Side-chain replacements in a nanobody against a putative Se/S carrier protein-like domain

The target is a putative Se/S carrier protein-like domain-containing protein from Bacillota.

Target sequence: MEHYFLFAFDSPHAAISAQRLLSGCGAVVMPTLRSITASCGMSLRLRDEAIEQAKAIMRASGISPALYRLYRVEQEGKETRCNLVEF

Starting nanobody, numbered sequentially along the chain: QVQLVESGGGLVQAGGSLRLSCAASGSSIRNYIVGWYRQAPGKQREVVATSTPGGRTYYADSVKGRFTISRDNDKNTVDLQMNNLKPEDTADYYCRAFRIGRDFSVLDYWGQGTQVTVSS

Here is the predicted structure of the unmutated complex.
């Protein structure tokens, strides 16, 4: 079972700003998963090693919490499960 | 506008210590997220340590217990104490001050960097 973390956004401006803020965290742009309800098709993927710093940066950044959510995405074979991460 | 100047880099033997300093001017860093980042040859720039305006600190796993970030709003500085240095810590080190404005614009300032070389 593999997992990664994914920020999804409800504003393109929030997504673009977050990408810049998190680039040093190993953030990778990917399409927002179809199972995630979000108005922006751009999501940011992170791995375990930088997720706590990424969460801290997003929390302190001033981006409205209403404009983004964080998911833990678990992959097992072809199945994908997304669990909301509250922080 | 914020200008950032790093200092304190140099050559040090493995096991040694260095203290990097980031001096800010132009505006106070009180309300900025400030971080230290590093870039080794052939690698992407990575976050090493982060200091938030609320006083919380965060570290990359590879430096936890060895590096300490400290902020002094009165001196307008953010330092990185690096202990028990390893050859793998060899990199250019950059100070970054950033936050987001009202309109989602990113206020994002970087220093010019200071080189740290750790010899075995």
């Amino acid at each position: 079972m593999e997992h990664y973390f994914l920020f999804a956004f409800d504003s393109p401006h929030a997504a673009i700003s977050a990408q810049r803020l998190l680039s040093g965290c190993g953030a990778v742009v990917m399409p927002t998963l179809r199972s995630i309800t979000a108005s922006c098709g751009m999501s940011l993927r992170l791995r375990d090693e930088a997720i706590e710093q990424a969460k801290a940066i997003m929390r302190a950044s001033g981006i409205s919490p209403a404009l983004y959510r964080l998911y833990r995405v678990e992959q097992e074979g072809k199945e994908t499960r997304c669990n909301l991460v509250e922080f | 506008q914020v200008q950032l100047v790093e200092s304190g880099g140099g050559l040090v033997q493995a096991g040694g210590s260095l203290r990097l300093s980031c001096a800010a001017s132009g505006s106070s860093i009180r309300n900025y997220i400030v971080g230290w980042y590093r870039q080794a040859p052939g690698k992407q720039r990575e976050v090493v340590a982060t200091s938030t305006p609320g006083g919380r600190t965060y570290y990359a796993d590879s430096v936890k217990g060895r590096f300490t970030i400290s902020r002094d709003n009165d001196k307008n500085t953010v330092d990185l104490q690096m202990n028990n240095l390893k050859p793998e810590d060899t990199a250019d080190y950059y100070c970054r001050a950033f936050r987001i404005g009202r309109d989602f614009s990113v206020l994002d300032y970087w220093g010019q960097g200071t080189q740290v070389t750790v010899s075995s």

All structures and effects on binding described here come from computation, not from measurement.

Mutant 1. F98V shrinks a CDR3 residue of the starting nanobody, the current lead, where the phenyl ring rests against the target's helical residues L21 and I57. Predicted affinity decreases, and the replacement is dropped. The nanobody settles into a different pose, with V98 touching target A60 instead. Valine is probably too short to bridge the two hydrophobic side chains that the ring reaches.

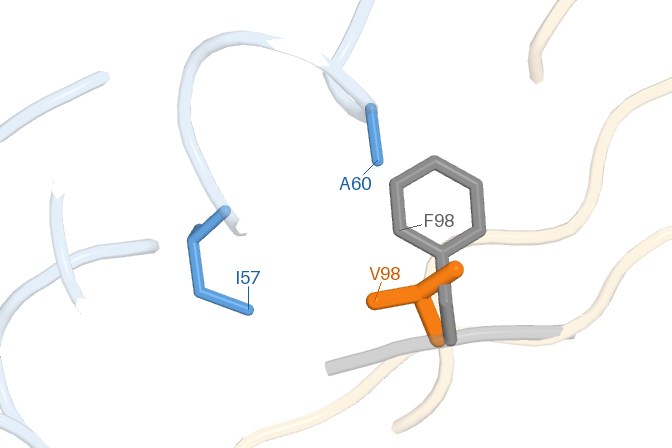
F98V near target I57 and A60, with the old binder laid onto the new pose, the old side chain in gray, the new one in orange and target residues in blue. Dashes in these pictures mark polar contacts in a single prediction; some don't hold up in repeat predictions, and the text doesn't count them.

Mutant 2. R99N replaces a CDR3 arginine that only grazes target S61. The change is predicted to be very damaging, so the lead keeps R99. No reliable bound arrangement emerges for the mutant. So faint a contact does not explain the loss, although the arginine may help to shape the loop.

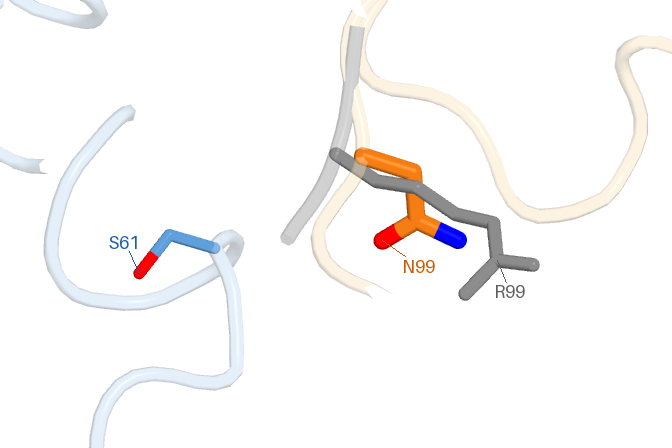
R99N beside target S61, with the mutant laid onto the lead's pose.

Mutant 3. T52Y puts a large aromatic side chain in CDR2, where threonine sits against A60 on a target helix. The modelled interaction gets much weaker, and T52 stays. The mutant cannot be placed on the target with confidence. Alanine lets a partner come close to the helix, so there may be little room for a ring.

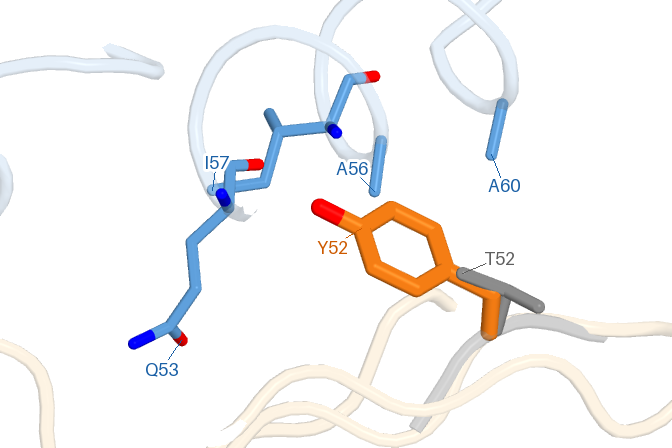
T52Y with target Q53, A56, I57 and A60, the mutant superimposed on the lead's pose.

Mutant 4. T52S keeps the hydroxyl of the same CDR2 residue, next to target A60, and removes only a methyl group. Predicted affinity decreases sharply, and the lead is unchanged. Again the complex has no dependable structure. Smallness alone is evidently not enough: threonine's branched shape may both fill the space by A60 and steady its own stretch of backbone.

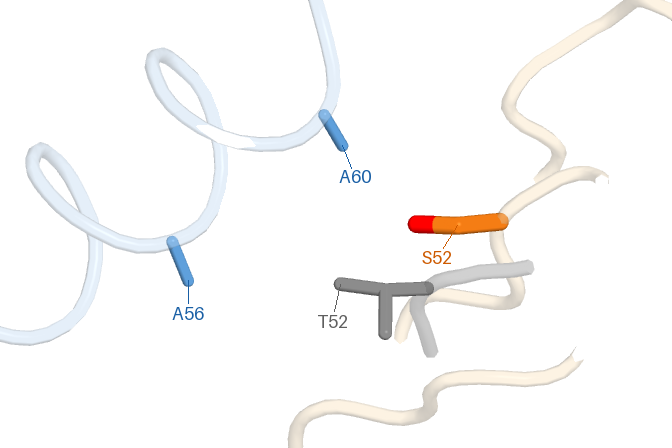
T52S next to target A56 and A60.

Mutant 5. Y58F removes the hydroxyl from a CDR2 tyrosine lying against Q53 and A56 on the same target helix. This is predicted to be harmless, but with no clear gain the lead retains Y58. Phenylalanine touches the same two residues, which suggests that the ring supplies the useful contact and the hydroxyl adds little.

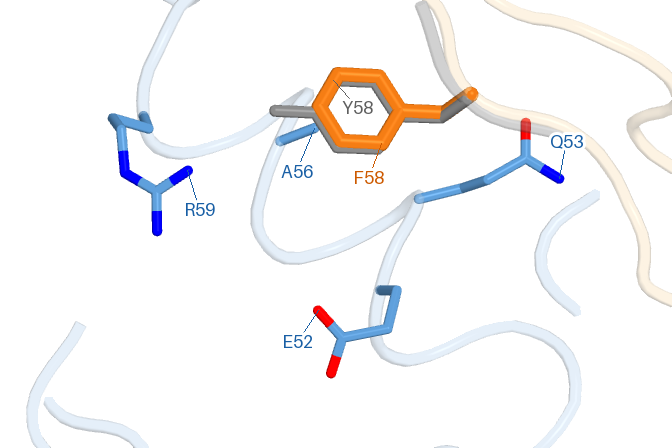
Y58F alongside target E52, Q53, A56 and R59.

Mutant 6. R96V replaces the CDR3 arginine that hydrogen-bonds to the backbone of target R20 and L21. The replacement is predicted to be highly harmful and is discarded. It leaves the binding pose uncertain. Arginine can reach backbone carbonyls near the end of a helix and donate hydrogen bonds to them, whereas a short, nonpolar valine can do neither.

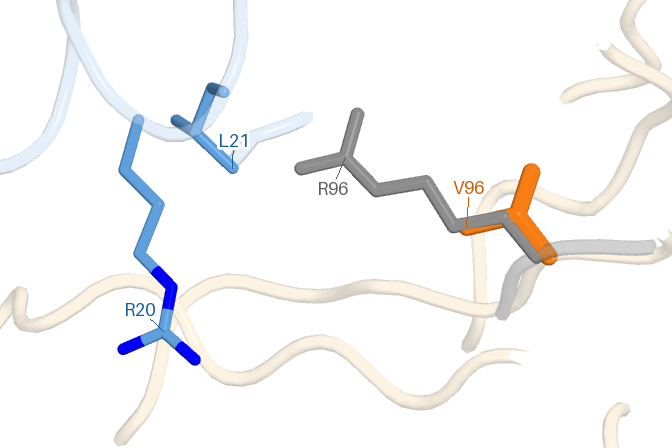
R96V near target R20 and L21, with the mutant placed on the lead's pose.

Mutant 7. F98K exchanges the CDR3 ring that contacts target L21 and I57 for a long, positively charged side chain. The modelled interaction becomes far weaker, so F98 remains. No convincing complex is obtained. Lysine has the length that valine lacks, but it offers no broad nonpolar face, and burying its charge among hydrophobic residues is likely to be costly.

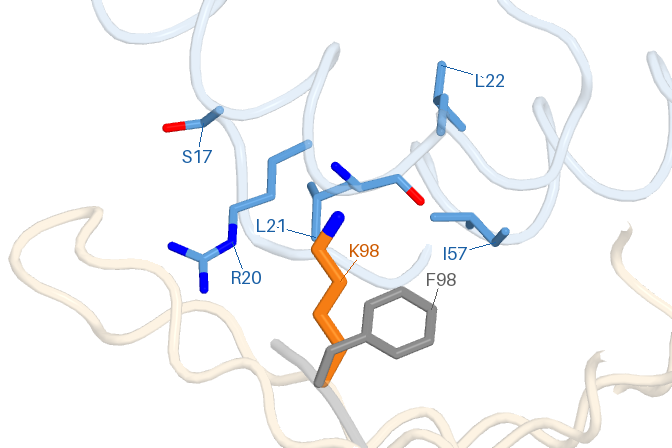
F98K among target S17, R20, L21, L22 and I57, with the mutant overlaid on the lead's pose.

Mutant 8. I33W enlarges a CDR1 residue that nestles against target I57 and A60. Predicted affinity decreases steeply, and the lead keeps its isoleucine. The mutant finds no well-defined position on the target. Tryptophan is also hydrophobic, but its rigid double ring probably overfills a space that isoleucine fits closely.

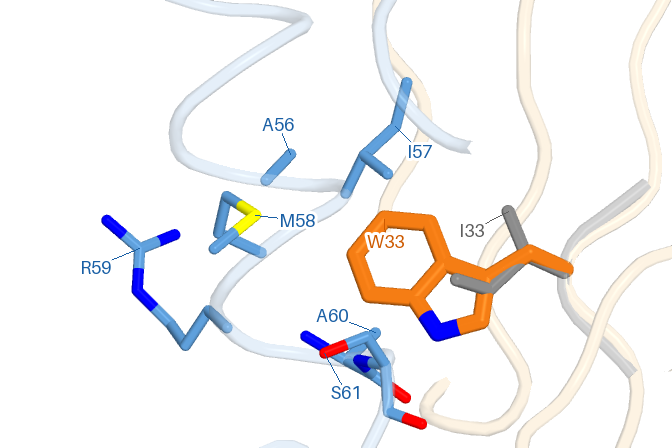
I33W facing target residues A56 to S61, with the mutant laid onto the lead's pose.

Mutant 9. T50W replaces the CDR2 threonine that forms a hydrogen bond with target Q53. It is predicted to be severely damaging and is not carried forward. The way this mutant would dock is unresolved. The replacement removes a small, branched side chain along with its hydroxyl, and the added bulk may hold the nanobody away from the helix.

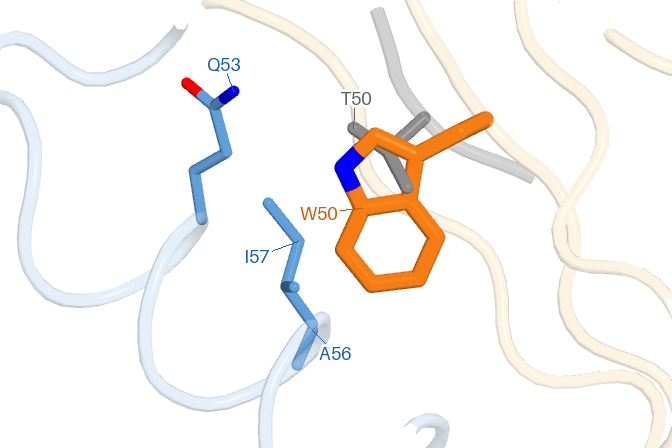
T50W with target Q53, A56 and I57.

Mutant 10. T52Q places a longer, flexible polar side chain at the CDR2 position touching target A60. The modelled interaction gets substantially weaker, leaving the lead as it is. No trustworthy pose results. With tyrosine, serine and glutamine all faring poorly, the position appears to need threonine's particular compact, branched shape.

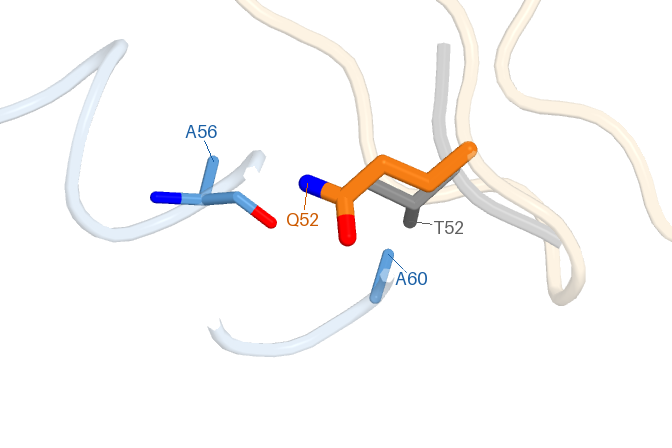
T52Q beside target A56 and A60.

Mutant 11. G54D adds an acidic side chain at a CDR2 glycine that has no persistent contact with the target. Predicted affinity increases, and this mutant becomes the current lead. D54 makes no lasting contact either, so direct interactions do not account for the gain. An effect on the CDR2 turn or on long-range electrostatics is possible.

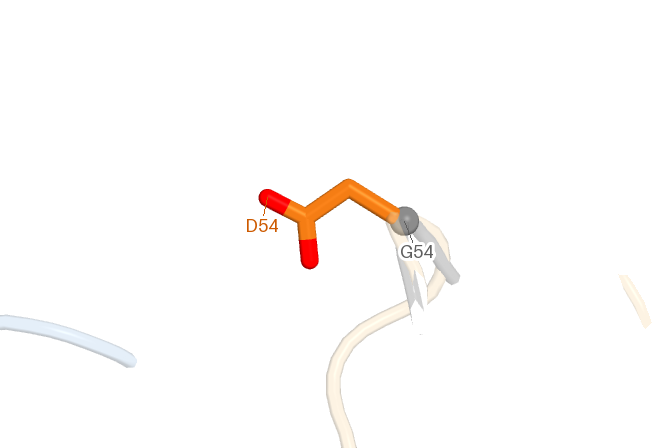
G54D, with no target residue close enough to be drawn.

Mutant 12. D103E, made on the G54D lead, lengthens an acidic CDR3 side chain that does not consistently touch the target. The replacement is predicted to be advantageous, and the current lead now carries both G54D and D103E. E103 also stays clear of the target, and the charge is unchanged. The contacts offer no explanation, though glutamate might better suit the loop conformation that presents the neighboring F104.

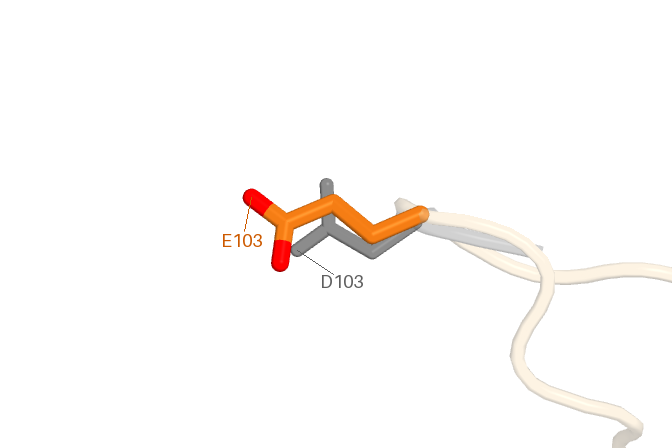
D103E, with no target residue near enough to appear.

Mutant 13. D108Y replaces the CDR3 aspartate that lies against target R20 and forms a salt bridge with it. Predicted affinity decreases greatly, so D108 is retained. Tyrosine merely brushes R20, and the backbone hydrogen bond between nanobody I100 and target S61 also disappears. The charge pair probably helps to hold CDR3 in place, so its removal is felt elsewhere in the loop.

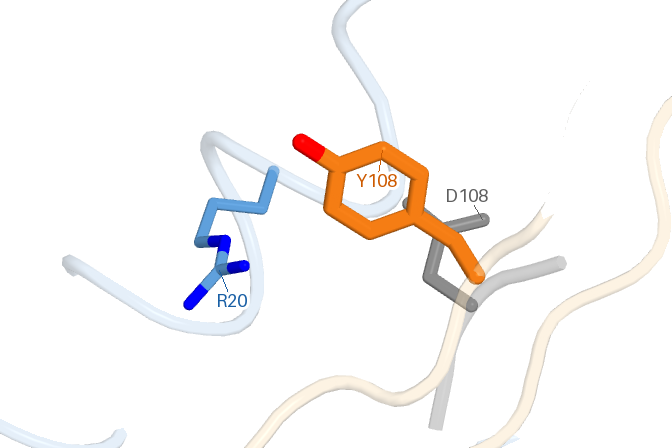
D108Y next to target R20.

Mutant 14. F98P puts proline in place of the CDR3 ring spanning target L21 and I57. This is predicted to be strongly harmful, and the lead keeps F98. P98 still touches L21 but no longer I57. Nanobody Y58 and R96 gain packing against target E52 and L21, respectively, while T52 loses target A60 and D108 loses both its packing and its salt bridge with R20. Proline may distort the loop, and like valine and lysine it lacks the broad hydrophobic surface this site seems to need.

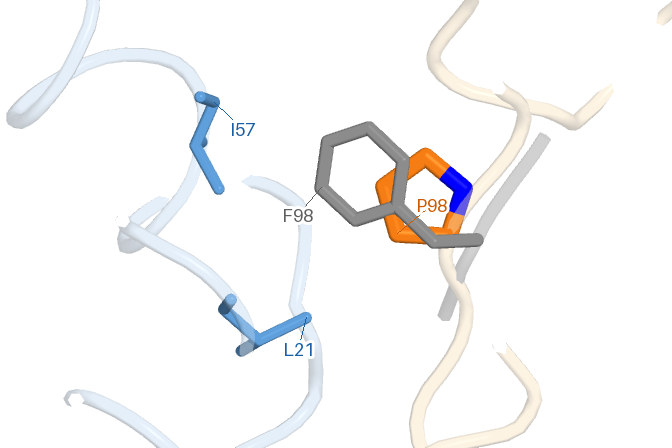
F98P with target L21 and I57.

Mutant 15. I33V trims one carbon from the CDR1 side chain that meets target I57 and A60. The modelled interaction gets far weaker, and the replacement is set aside. V33 keeps A60 but falls short of I57. Nanobody T52 also loses a contact with target A56 that the current lead makes, and I100 loses target I63. Together with I33W, this points to a close fit that is upset by either more or less volume.

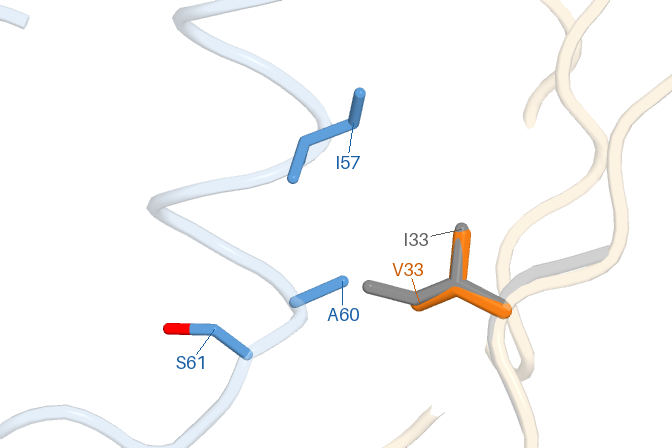
I33V near target I57, A60 and S61.

Mutant 16. T50S removes the methyl group from the CDR2 threonine that hydrogen-bonds to target Q53. A large decrease in predicted affinity follows, so T50 stays. Serine preserves the hydrogen bond, yet nearby nanobody T52 no longer rests on target A56. The bond alone is therefore not sufficient in the model, and threonine's branch probably helps to seat CDR2 in a way that neither serine nor tryptophan can.

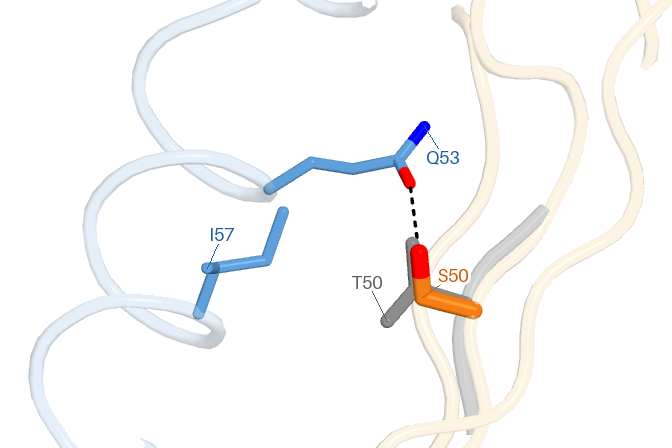
T50S beside target Q53 and I57.

Mutant 17. F104L swaps aromatic for aliphatic at a CDR3 residue that contacts target H13, A14 and L67 and makes a backbone hydrogen bond to S17. The replacement is predicted to be tolerated, with no clear benefit, and the lead keeps F104. Leucine preserves H13, A14 and the hydrogen bond, while trading L67 for I63 in a target loop. This patch seems to accept more than one hydrophobic shape.

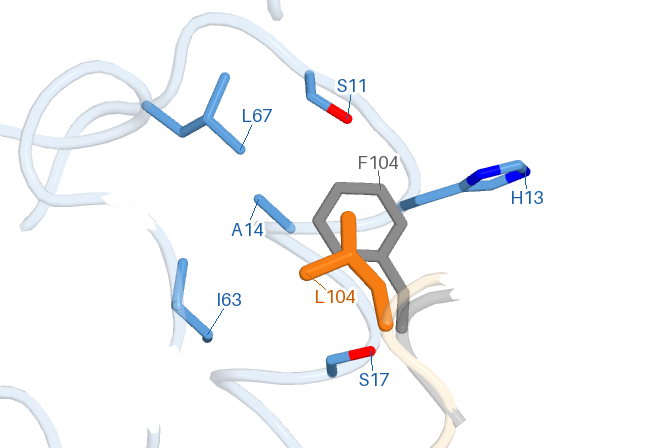
F104L among target S11, H13, A14, S17, I63 and L67.

Mutant 18. I100V shortens a CDR3 residue that, in the current lead, touches target L21, S61 and I63 and shares a backbone-to-backbone hydrogen bond with S61. Predicted affinity is essentially unchanged, and I100 remains. Valine maintains all of these interactions. The hydrogen bond uses main-chain atoms, and the extra carbon of isoleucine appears dispensable here, in contrast to position 33.

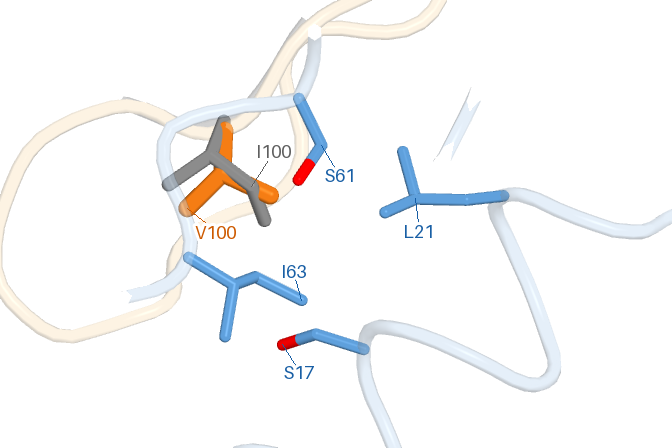
I100V with target S17, L21, S61 and I63.

The best design overall is mutant 12, which carries G54D and D103E. Its interface is modelled with confidence, and its predicted affinity is much higher than that of the starting nanobody.

Final sequence: QVQLVESGGGLVQAGGSLRLSCAASGSSIRNYIVGWYRQAPGKQREVVATSTPDGRTYYADSVKGRFTISRDNDKNTVDLQMNNLKPEDTADYYCRAFRIGREFSVLDYWGQGTQVTVSS

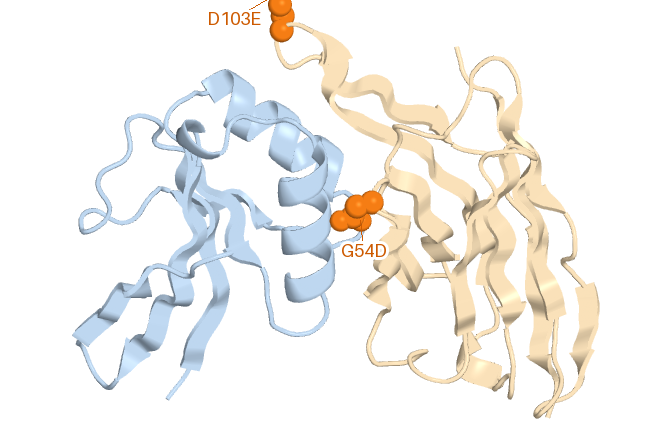
The whole final complex, with the target in pale blue, the nanobody in pale orange and the side chains of G54D and D103E as orange spheres.

The predictions favor a binder that fits closely over the target's hydrophobic L21, I57 and A60. On the nanobody, that means a broad aromatic ring at position 98, isoleucine at 33, and threonine at both 50 and 52 against the helix bearing target Q53, A56 and A60. The favored polar anchors are nanobody R96, bonding to the backbone of target R20 and L21, and D108, pairing with the charge of R20. R99 is also best kept, despite its minimal contact. Framework residues Y37 and V47 meet the target loop at G24, but their preferences are untested.

There is more freedom at nanobody position 58, which accepts tyrosine or phenylalanine, at 100, which accepts isoleucine or valine, and at 104, which accepts phenylalanine or leucine. The predicted gains come from D54 and E103, outside the direct contacts, so neighboring loop positions deserve attention. The predictions argue against adding bulk or removing even one methyl group at 33, 50 or 52, against a small, charged or proline residue at 98, and against giving up either polar anchor.